How does a small helical protein grip a surface that mixes greasy patches with many carboxylates? Nonpolar side chains need shelter from water, while buried polar groups need partners to replace the water they lose. The target posing this problem is a HicB family antitoxin from a type II toxin-antitoxin system of Conchiformibius steedae.

Target sequence: MDTELNIMMHHPADYTISIKREVIEGELVFVARVAELPDLEDYGSDYREAYELICETIELSQAAFIQQDNIFPMPQKYTQAKPQAAQLDYALT

The starting design, an 89-residue minibinder, meets it mainly with helices 1 and 3: SNELLIAAYDYLEFVPQLIRAPGADAEDIRDKANEFADEVEEMVDEIDADEDSEESPEAIAARKAVYRWIAEGVLRQAERLRPIIRRRQ

The predicted pose of the binder on its target:
């Protein structure tokens, strides 16, 4: 039963995404990066396209990790927003 | 087995190198994405060929569908990247 795996997936918007306007080989490019996932990088012609592409890449990467039974990094805001609650949940489980 | 992740990271490492390469060819991104999709289909074939699998037919079909969805996603992204590389001309 794989239903619980879908519940554990994180929405791409919960990750810390940065988009920088850069010039690469003479072309203006918007480069999207993810703080939690430093290996991920996407490229768009504007901020919106770069954001849409990196969100899709996060989703695809997460699916690949789940298929390979690997733990996908969680968004930083969950580890920083509830440090005491996260420790309590860990200790009670 | 991490075959899917290994193939995915090979593609992910290639894209930044191509984007930053002088004289980059937009067809190289399409070719690399097709290579990834072909590798995924080989993995799908291996899933079907696994005589020792304890998975139900429904679980096998779902796993193959996710593999293919990932490959289709990479193909879509490659096509969106090609105009960026082509504009350098």
């Amino acid at each position: 039963m794989d239903t619980e795996l879908n519940i554990m997936m994180h929405h791409p918007a919960d990750y810390t995404i940065s988009i920088k306007r850069e010039v690469i080989e003479g072309e203006l490019v918007f480069v999207a990066r993810v703080a939690e996932l430093p290996d991920l990088e996407d490229y768009g012609s504007d901020y919106r396209e770069a954001y849409e592409l990196i969100c899709e890449t996060i989703e695809l990467s997460q699916a690949a990790f789940i298929q390979q039974d690997n733990i996908f990094p969680m968004p930083q805001k969950y580890t920083q927003a509830k440090p005491q609650a996260a420790q309590l949940d860990y200790a009670l489980t | 087995s991490n075959e899917l992740l290994i193939a995915a990271y090979d593609y992910l490492e290639f894209v930044p190198q191509l984007i930053r390469a002088p004289g980059a060819d937009a067809e190289d991104i399409r070719d690399k994405a097709n290579e990834f999709a072909d590798e995924v289909e080989e993995m799908v074939d291996e899933i079907d060929a696994d005589e020792d699998s304890e998975e139900s037919p429904e679980a096998i079909a779902a796993r193959k569908a996710v593999y293919r969805w990932i490959a289709e996603g990479v193909l879509r992204q490659a096509e969106r990247l090609r105009p960026i590389i082509r504009r350098r001309q």

All structures and outcomes here are model predictions, not experimental results. Each mutant carries one binder replacement and is compared with the running best, initially the starting design.

## Mutant 1

Is there any binding benefit from Ile84→Thr? None: it is a large predicted liability. On helix 3, Ile84 rests against the target's strand residues Tyr43 and Gly44. With threonine, no reliable bound arrangement emerges, suggesting that this patch needs a larger, fully nonpolar partner.

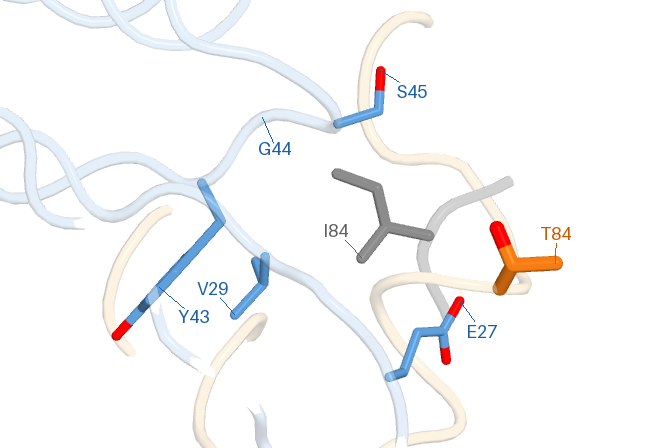
Ile84→Thr near the target's Tyr43 and Gly44, with the old side chain gray, the new one orange and target residues blue. Each close-up shows one of several predicted models, with close polar atoms joined by dashes; only those that persist from model to model count as bonds in the text.

## Mutant 2

Which way does binding change with Ala21→Val? Downward: predicted binding deteriorates sharply. Ala21, in a loop, only grazes the target's Glu25, and valine finds no lasting partner. Helix 1 contacts rearrange, with binder Leu12 gaining target Leu60 and Ser61 but binder Val15 losing target Tyr43. The branched side chain may strain the loop, though local contacts do not explain the loss.

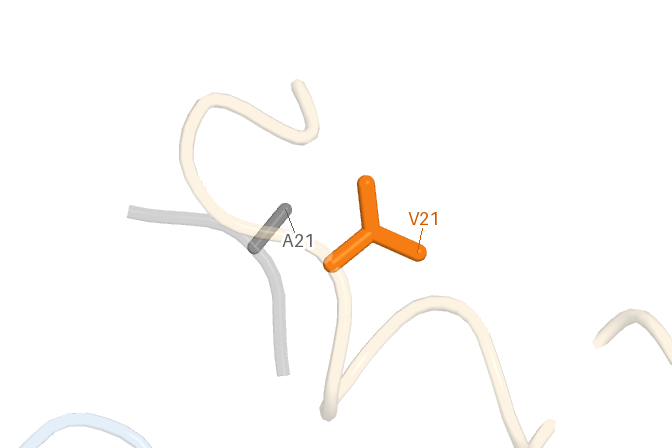
Ala21→Val, with no target residue close enough to draw.

## Mutant 3

In what direction, if any, would Arg76→Phe move binding? Far downward, in the prediction. Arg76 on helix 3 forms a salt bridge with the target's Glu56. Phenylalanine cannot pair with a carboxylate, which may be why the complex can no longer be modelled with confidence.

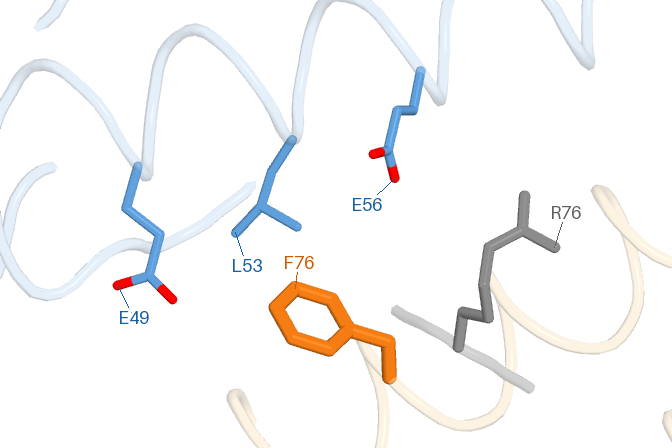
Arg76→Phe beside the target's Glu49, Leu53 and Glu56.

## Mutant 4

Would Arg63→Lys hurt binding? No, the prediction shows no real effect. Arg63 on helix 3 leans on the target's Gln67, which lysine merely brushes. That contact seems to contribute little, and the running best stays.

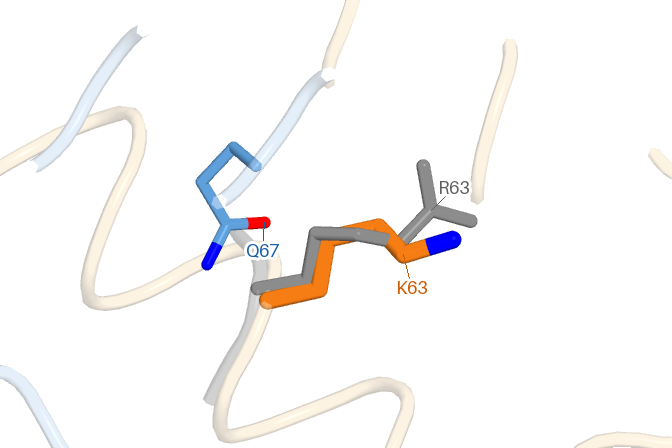
Arg63→Lys beside the target's Gln67.

## Mutant 5

Does Leu81→Tyr bring any benefit? Yes, a predicted benefit. Leu81 on helix 3 packs against the target's Tyr43. Tyrosine keeps that contact and adds a hydrogen bond to the target's Asp42, so a ring with a polar tip appears to suit both neighbors. Binder Arg20 also trades its hydrogen bond to target Tyr43 for a salt bridge with target Glu22. This mutant becomes the running best.

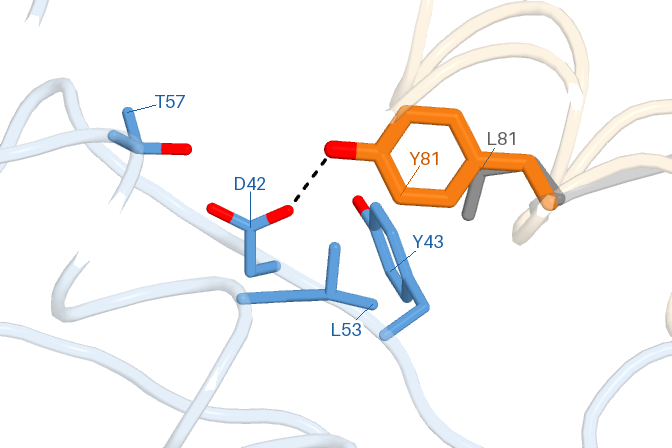
Leu81→Tyr beside the target's Asp42 and Tyr43.

## Mutant 6

How does binding shift with Gln77→Asn? Steeply downward, according to the model. Gln77 on helix 3 lies against the target's Leu53, hydrogen-bonding to its backbone and to target Thr57. Asparagine offers the same amide but only skims these residues. Being one methylene shorter, it probably cannot reach far enough.

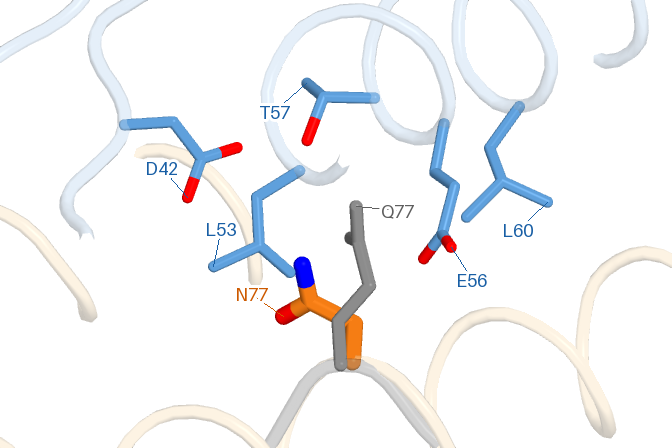
Gln77→Asn near the target's Leu53 and Thr57.

## Mutant 7

Where, if anywhere, would Leu5→Asn move binding? Well downward, by prediction. Leu5, early in helix 1, nestles among the target's Ala64, Phe65, Gln68 and Asn70. Asparagine holds none of them steadily, the binder shifts, and its Asn2 and Glu3 lose their hydrogen bonds to the target. Leucine's nonpolar bulk likely anchors this whole end.

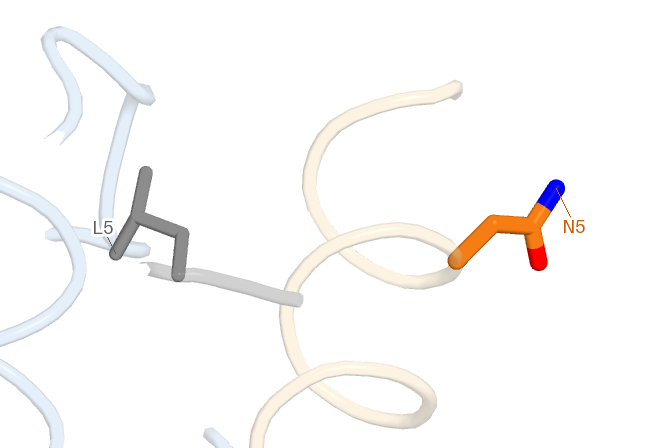
Leu5→Asn, with the old binder laid onto the new pose and no target residue near enough to draw.

## Mutant 8

Would Ile84→Thr hurt binding now that Tyr81 is present? Yes, it is predicted to hurt badly. Ile84 here touches the target's Val29 as well as Tyr43 and Gly44, and threonine again leaves no dependable complex. The gain at position 81 evidently cannot make up for this packing.

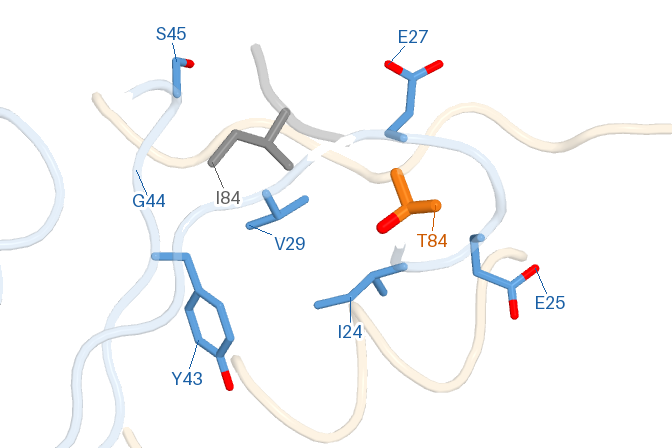
Ile84→Thr, laid onto the earlier design's pose, near the target's Val29, Tyr43 and Gly44.

## Mutant 9

Is anything gained from Ile70→Lys? No, it is a severe predicted liability. Ile70 on helix 3 covers the target's helical Ala63 and Ala64, and with lysine the model finds no convincing placement. Alanines offer a charge no partner, so burying one there is probably costly, however acidic the target is overall.

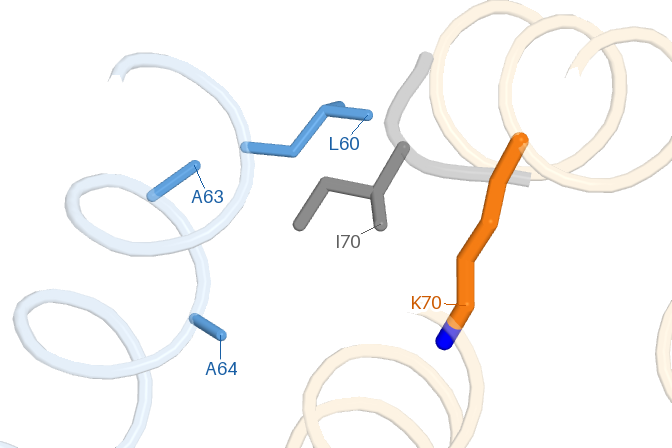
Ile70→Lys facing the target's Leu60, Ala63 and Ala64.

## Mutant 10

Which direction does binding take with Arg88→Ser? Downward: predicted binding deteriorates. Arg88, at the end of helix 3, lies against the target's Glu25, whereas serine keeps no stable contact. Reach and positive charge may both matter beside this acidic loop.

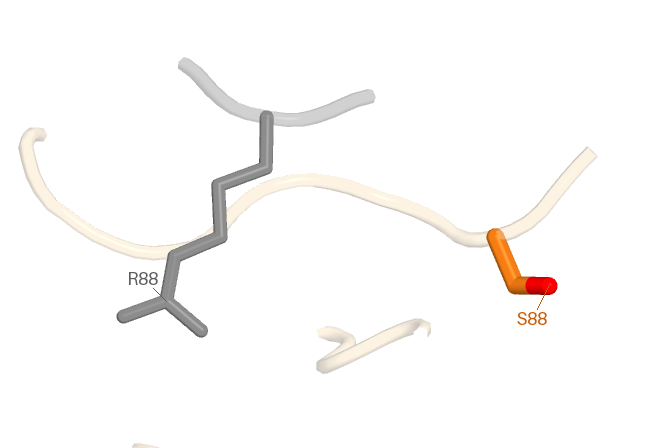
Arg88→Ser, with the old binder laid onto the new pose and no target residue within drawing range.

## Mutant 11

Would Pro16→Leu move binding, and which way? Strongly downward, the model predicts. Pro16 in helix 1 touches the target's Tyr43, while leucine meets the target's Glu41 instead. Binder Val15, Ile19 and Arg20 lose contacts with target Tyr43, Ile24 and Glu22, respectively. A greasy side chain beside a carboxylate may offer nothing to offset that disruption.

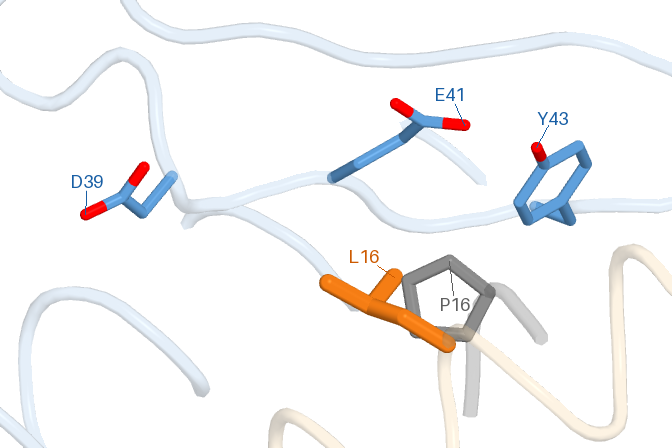
Pro16→Leu near the target's Asp39, Glu41 and Tyr43.

## Mutant 12

Would Arg87→Lys weaken the grip? No, likely no real effect on predicted binding. Arg87, late in helix 3, rests on the target's Glu27, and lysine does the same. With charge and contact preserved, there is little to separate them, and arginine stays.

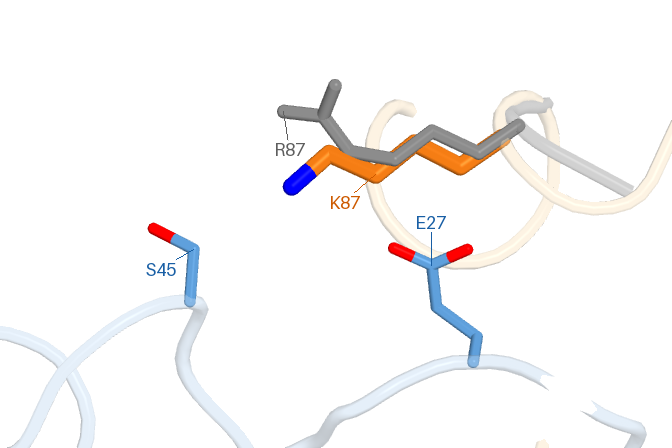
Arg87→Lys near the target's Glu27 and Ser45.

## Mutant 13

Any binding benefit from Pro16→Lys? Yes, the model predicts one. Lysine gives up proline's contact with the target's Tyr43, lies along target Glu41 and hydrogen-bonds to the backbone of target Asp39. Leucine also reached Glu41, so the difference plausibly comes from lysine's charged, hydrogen-bonding tip in this acidic loop.

Elsewhere, binder Leu12 gains target Leu40, and binder Arg20 swaps target Glu22 back for Tyr43. Binder Glu13 comes near the like charge of target Asp39, a possible cost. This mutant, carrying Tyr81 and Lys16, becomes the running best.

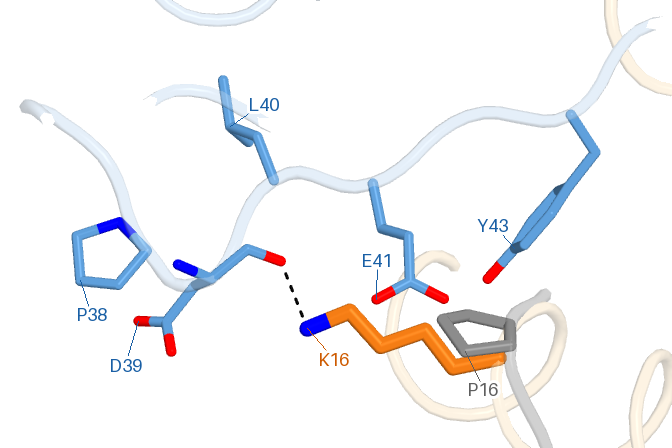
Pro16→Lys beside the target's Asp39, Leu40 and Glu41.

## Mutant 14

What is the direction of any change with Val15→Glu? Downward: computed binding falls a long way. Val15 on helix 1 sits against the target's Tyr43, and glutamate yields no trustworthy pose. It probably spoils nonpolar packing while bringing negative charge near the target's Glu41 and Asp42.

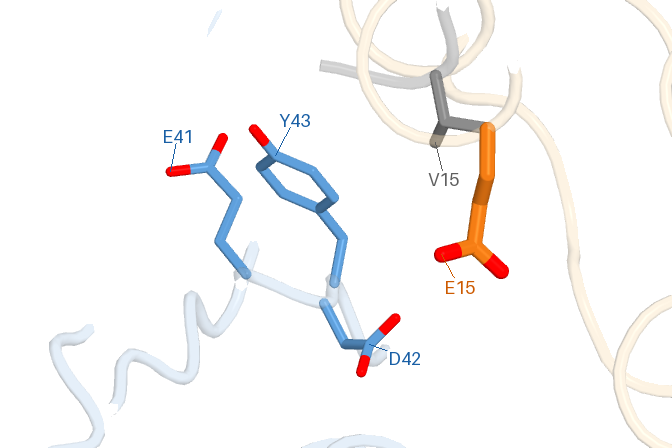
Val15→Glu near the target's Glu41, Asp42 and Tyr43.

## Mutant 15

In what direction, if any, would Tyr9→Phe move binding? Neither: predicted binding stays put. Tyr9 on helix 1 touches the target's Asp39, whereas phenylalanine settles against the target's Phe65. The hydroxyl seems dispensable, perhaps because one contact replaces another. Tyrosine is retained.

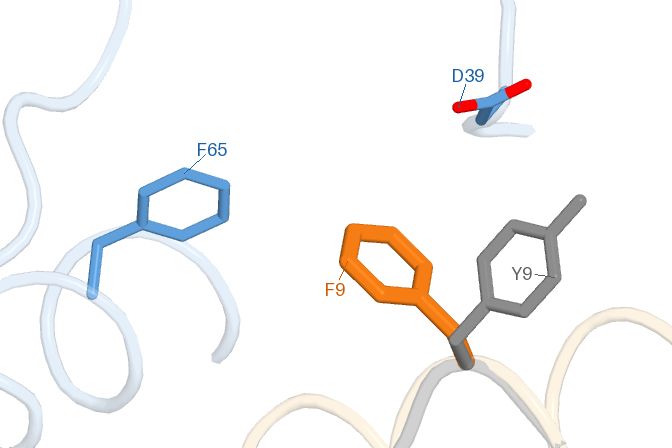
Tyr9→Phe near the target's Asp39 and Phe65.

## Mutant 16

Would Arg87→Phe hurt binding? No, little change is expected. In the running best, Arg87 packs and forms a salt bridge with the target's Glu27, and hydrogen-bonds to target Ser45. Phenylalanine keeps only the packing, and binder Arg80 loses its packing on target Glu49. These polar links may be too exposed to water to add much. The replacement is not kept.

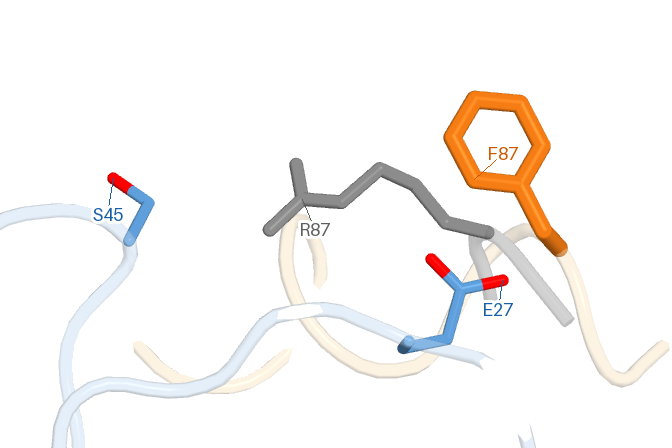
Arg87→Phe near the target's Glu27 and Ser45.

## Mutant 17

Does binding benefit from Leu12→Ile? No benefit and no harm are predicted. Leu12 on helix 1 meets the target's Leu40, while its isomer only brushes target Asp39, Leu40 and Ser61. A snug fit seems unnecessary here, and leucine remains.

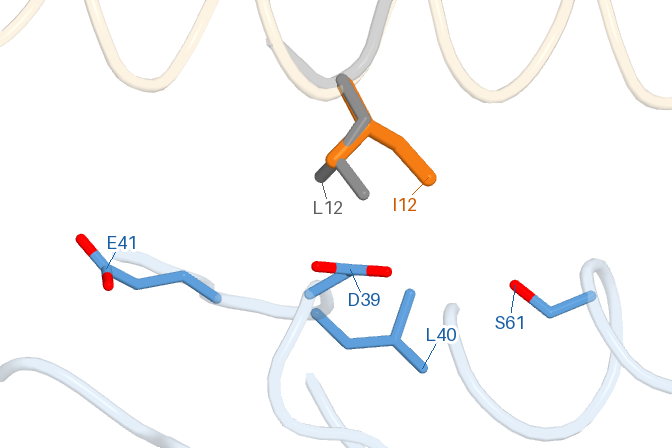
Leu12→Ile near the target's Asp39, Leu40 and Ser61.

## Mutant 18

Which way does binding go with Arg87→Gln? The prediction shows no directional change. Glutamine loses arginine's salt bridge and hydrogen bond and scarcely reaches the target's Glu27. Binder Tyr81 and Ile84 gain packing on target Asp42 and Ser45, respectively, while binder Arg80 loses packing on target Glu49. As with lysine and phenylalanine, position 87 appears tolerant, and the running best stands.

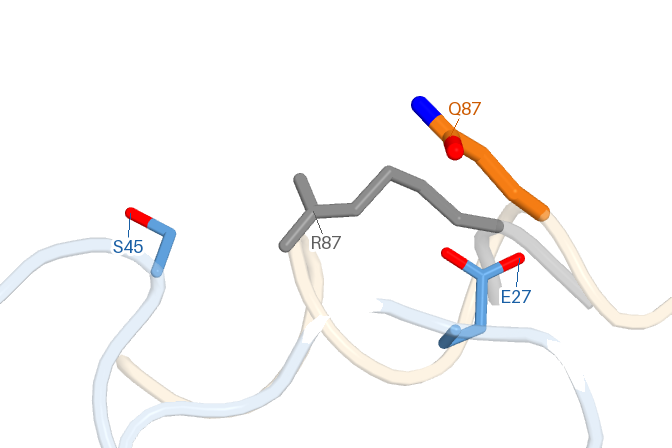
Arg87→Gln near the target's Glu27 and Ser45.

## What the target asks of a binder

The overall best design carries Pro16→Lys + Leu81→Tyr. Its predicted binding is far better than the starting design's, and its interface is modelled with confidence.

Final sequence: SNELLIAAYDYLEFVKQLIRAPGADAEDIRDKANEFADEVEEMVDEIDADEDSEESPEAIAARKAVYRWIAEGVLRQAERYRPIIRRRQ

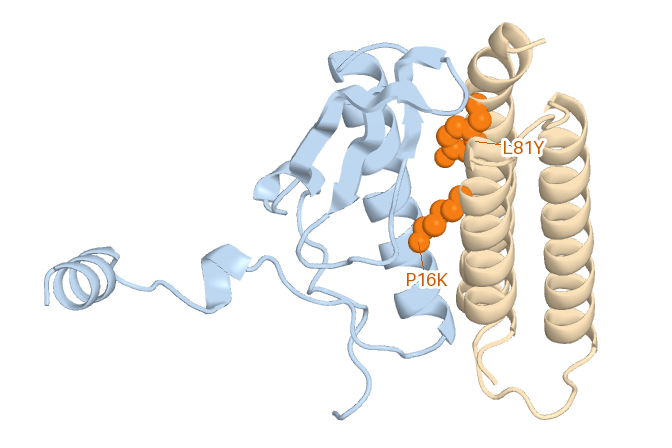
The final complex, with the target pale blue, the binder pale orange and the side chains that differ from the start as orange spheres.

The predictions favor nonpolar anchors on two patches: binder Leu5 and Ile70 on the target's helix around Ala64, and binder Val15 and Ile84 around the target's Tyr43. Every polar or charged replacement tried at these positions is heavily penalized.

Around the anchors, they favor polar groups with enough reach: binder Gln77 for target Leu53 and Thr57, Tyr81 for target Asp42, Lys16 for the target's Asp39 backbone, and Arg88 for target Glu25. Arginine is also preferred to phenylalanine at binder position 76, although its salt bridge is absent from the final model.

Binder position 87 accepts varied side chains, and positions 9, 12 and 63 tolerate the conservative replacements tried. The predictions argue against shortening Gln77 or Arg88, putting leucine at 16 or valine at 21, and placing charge on the nonpolar patches.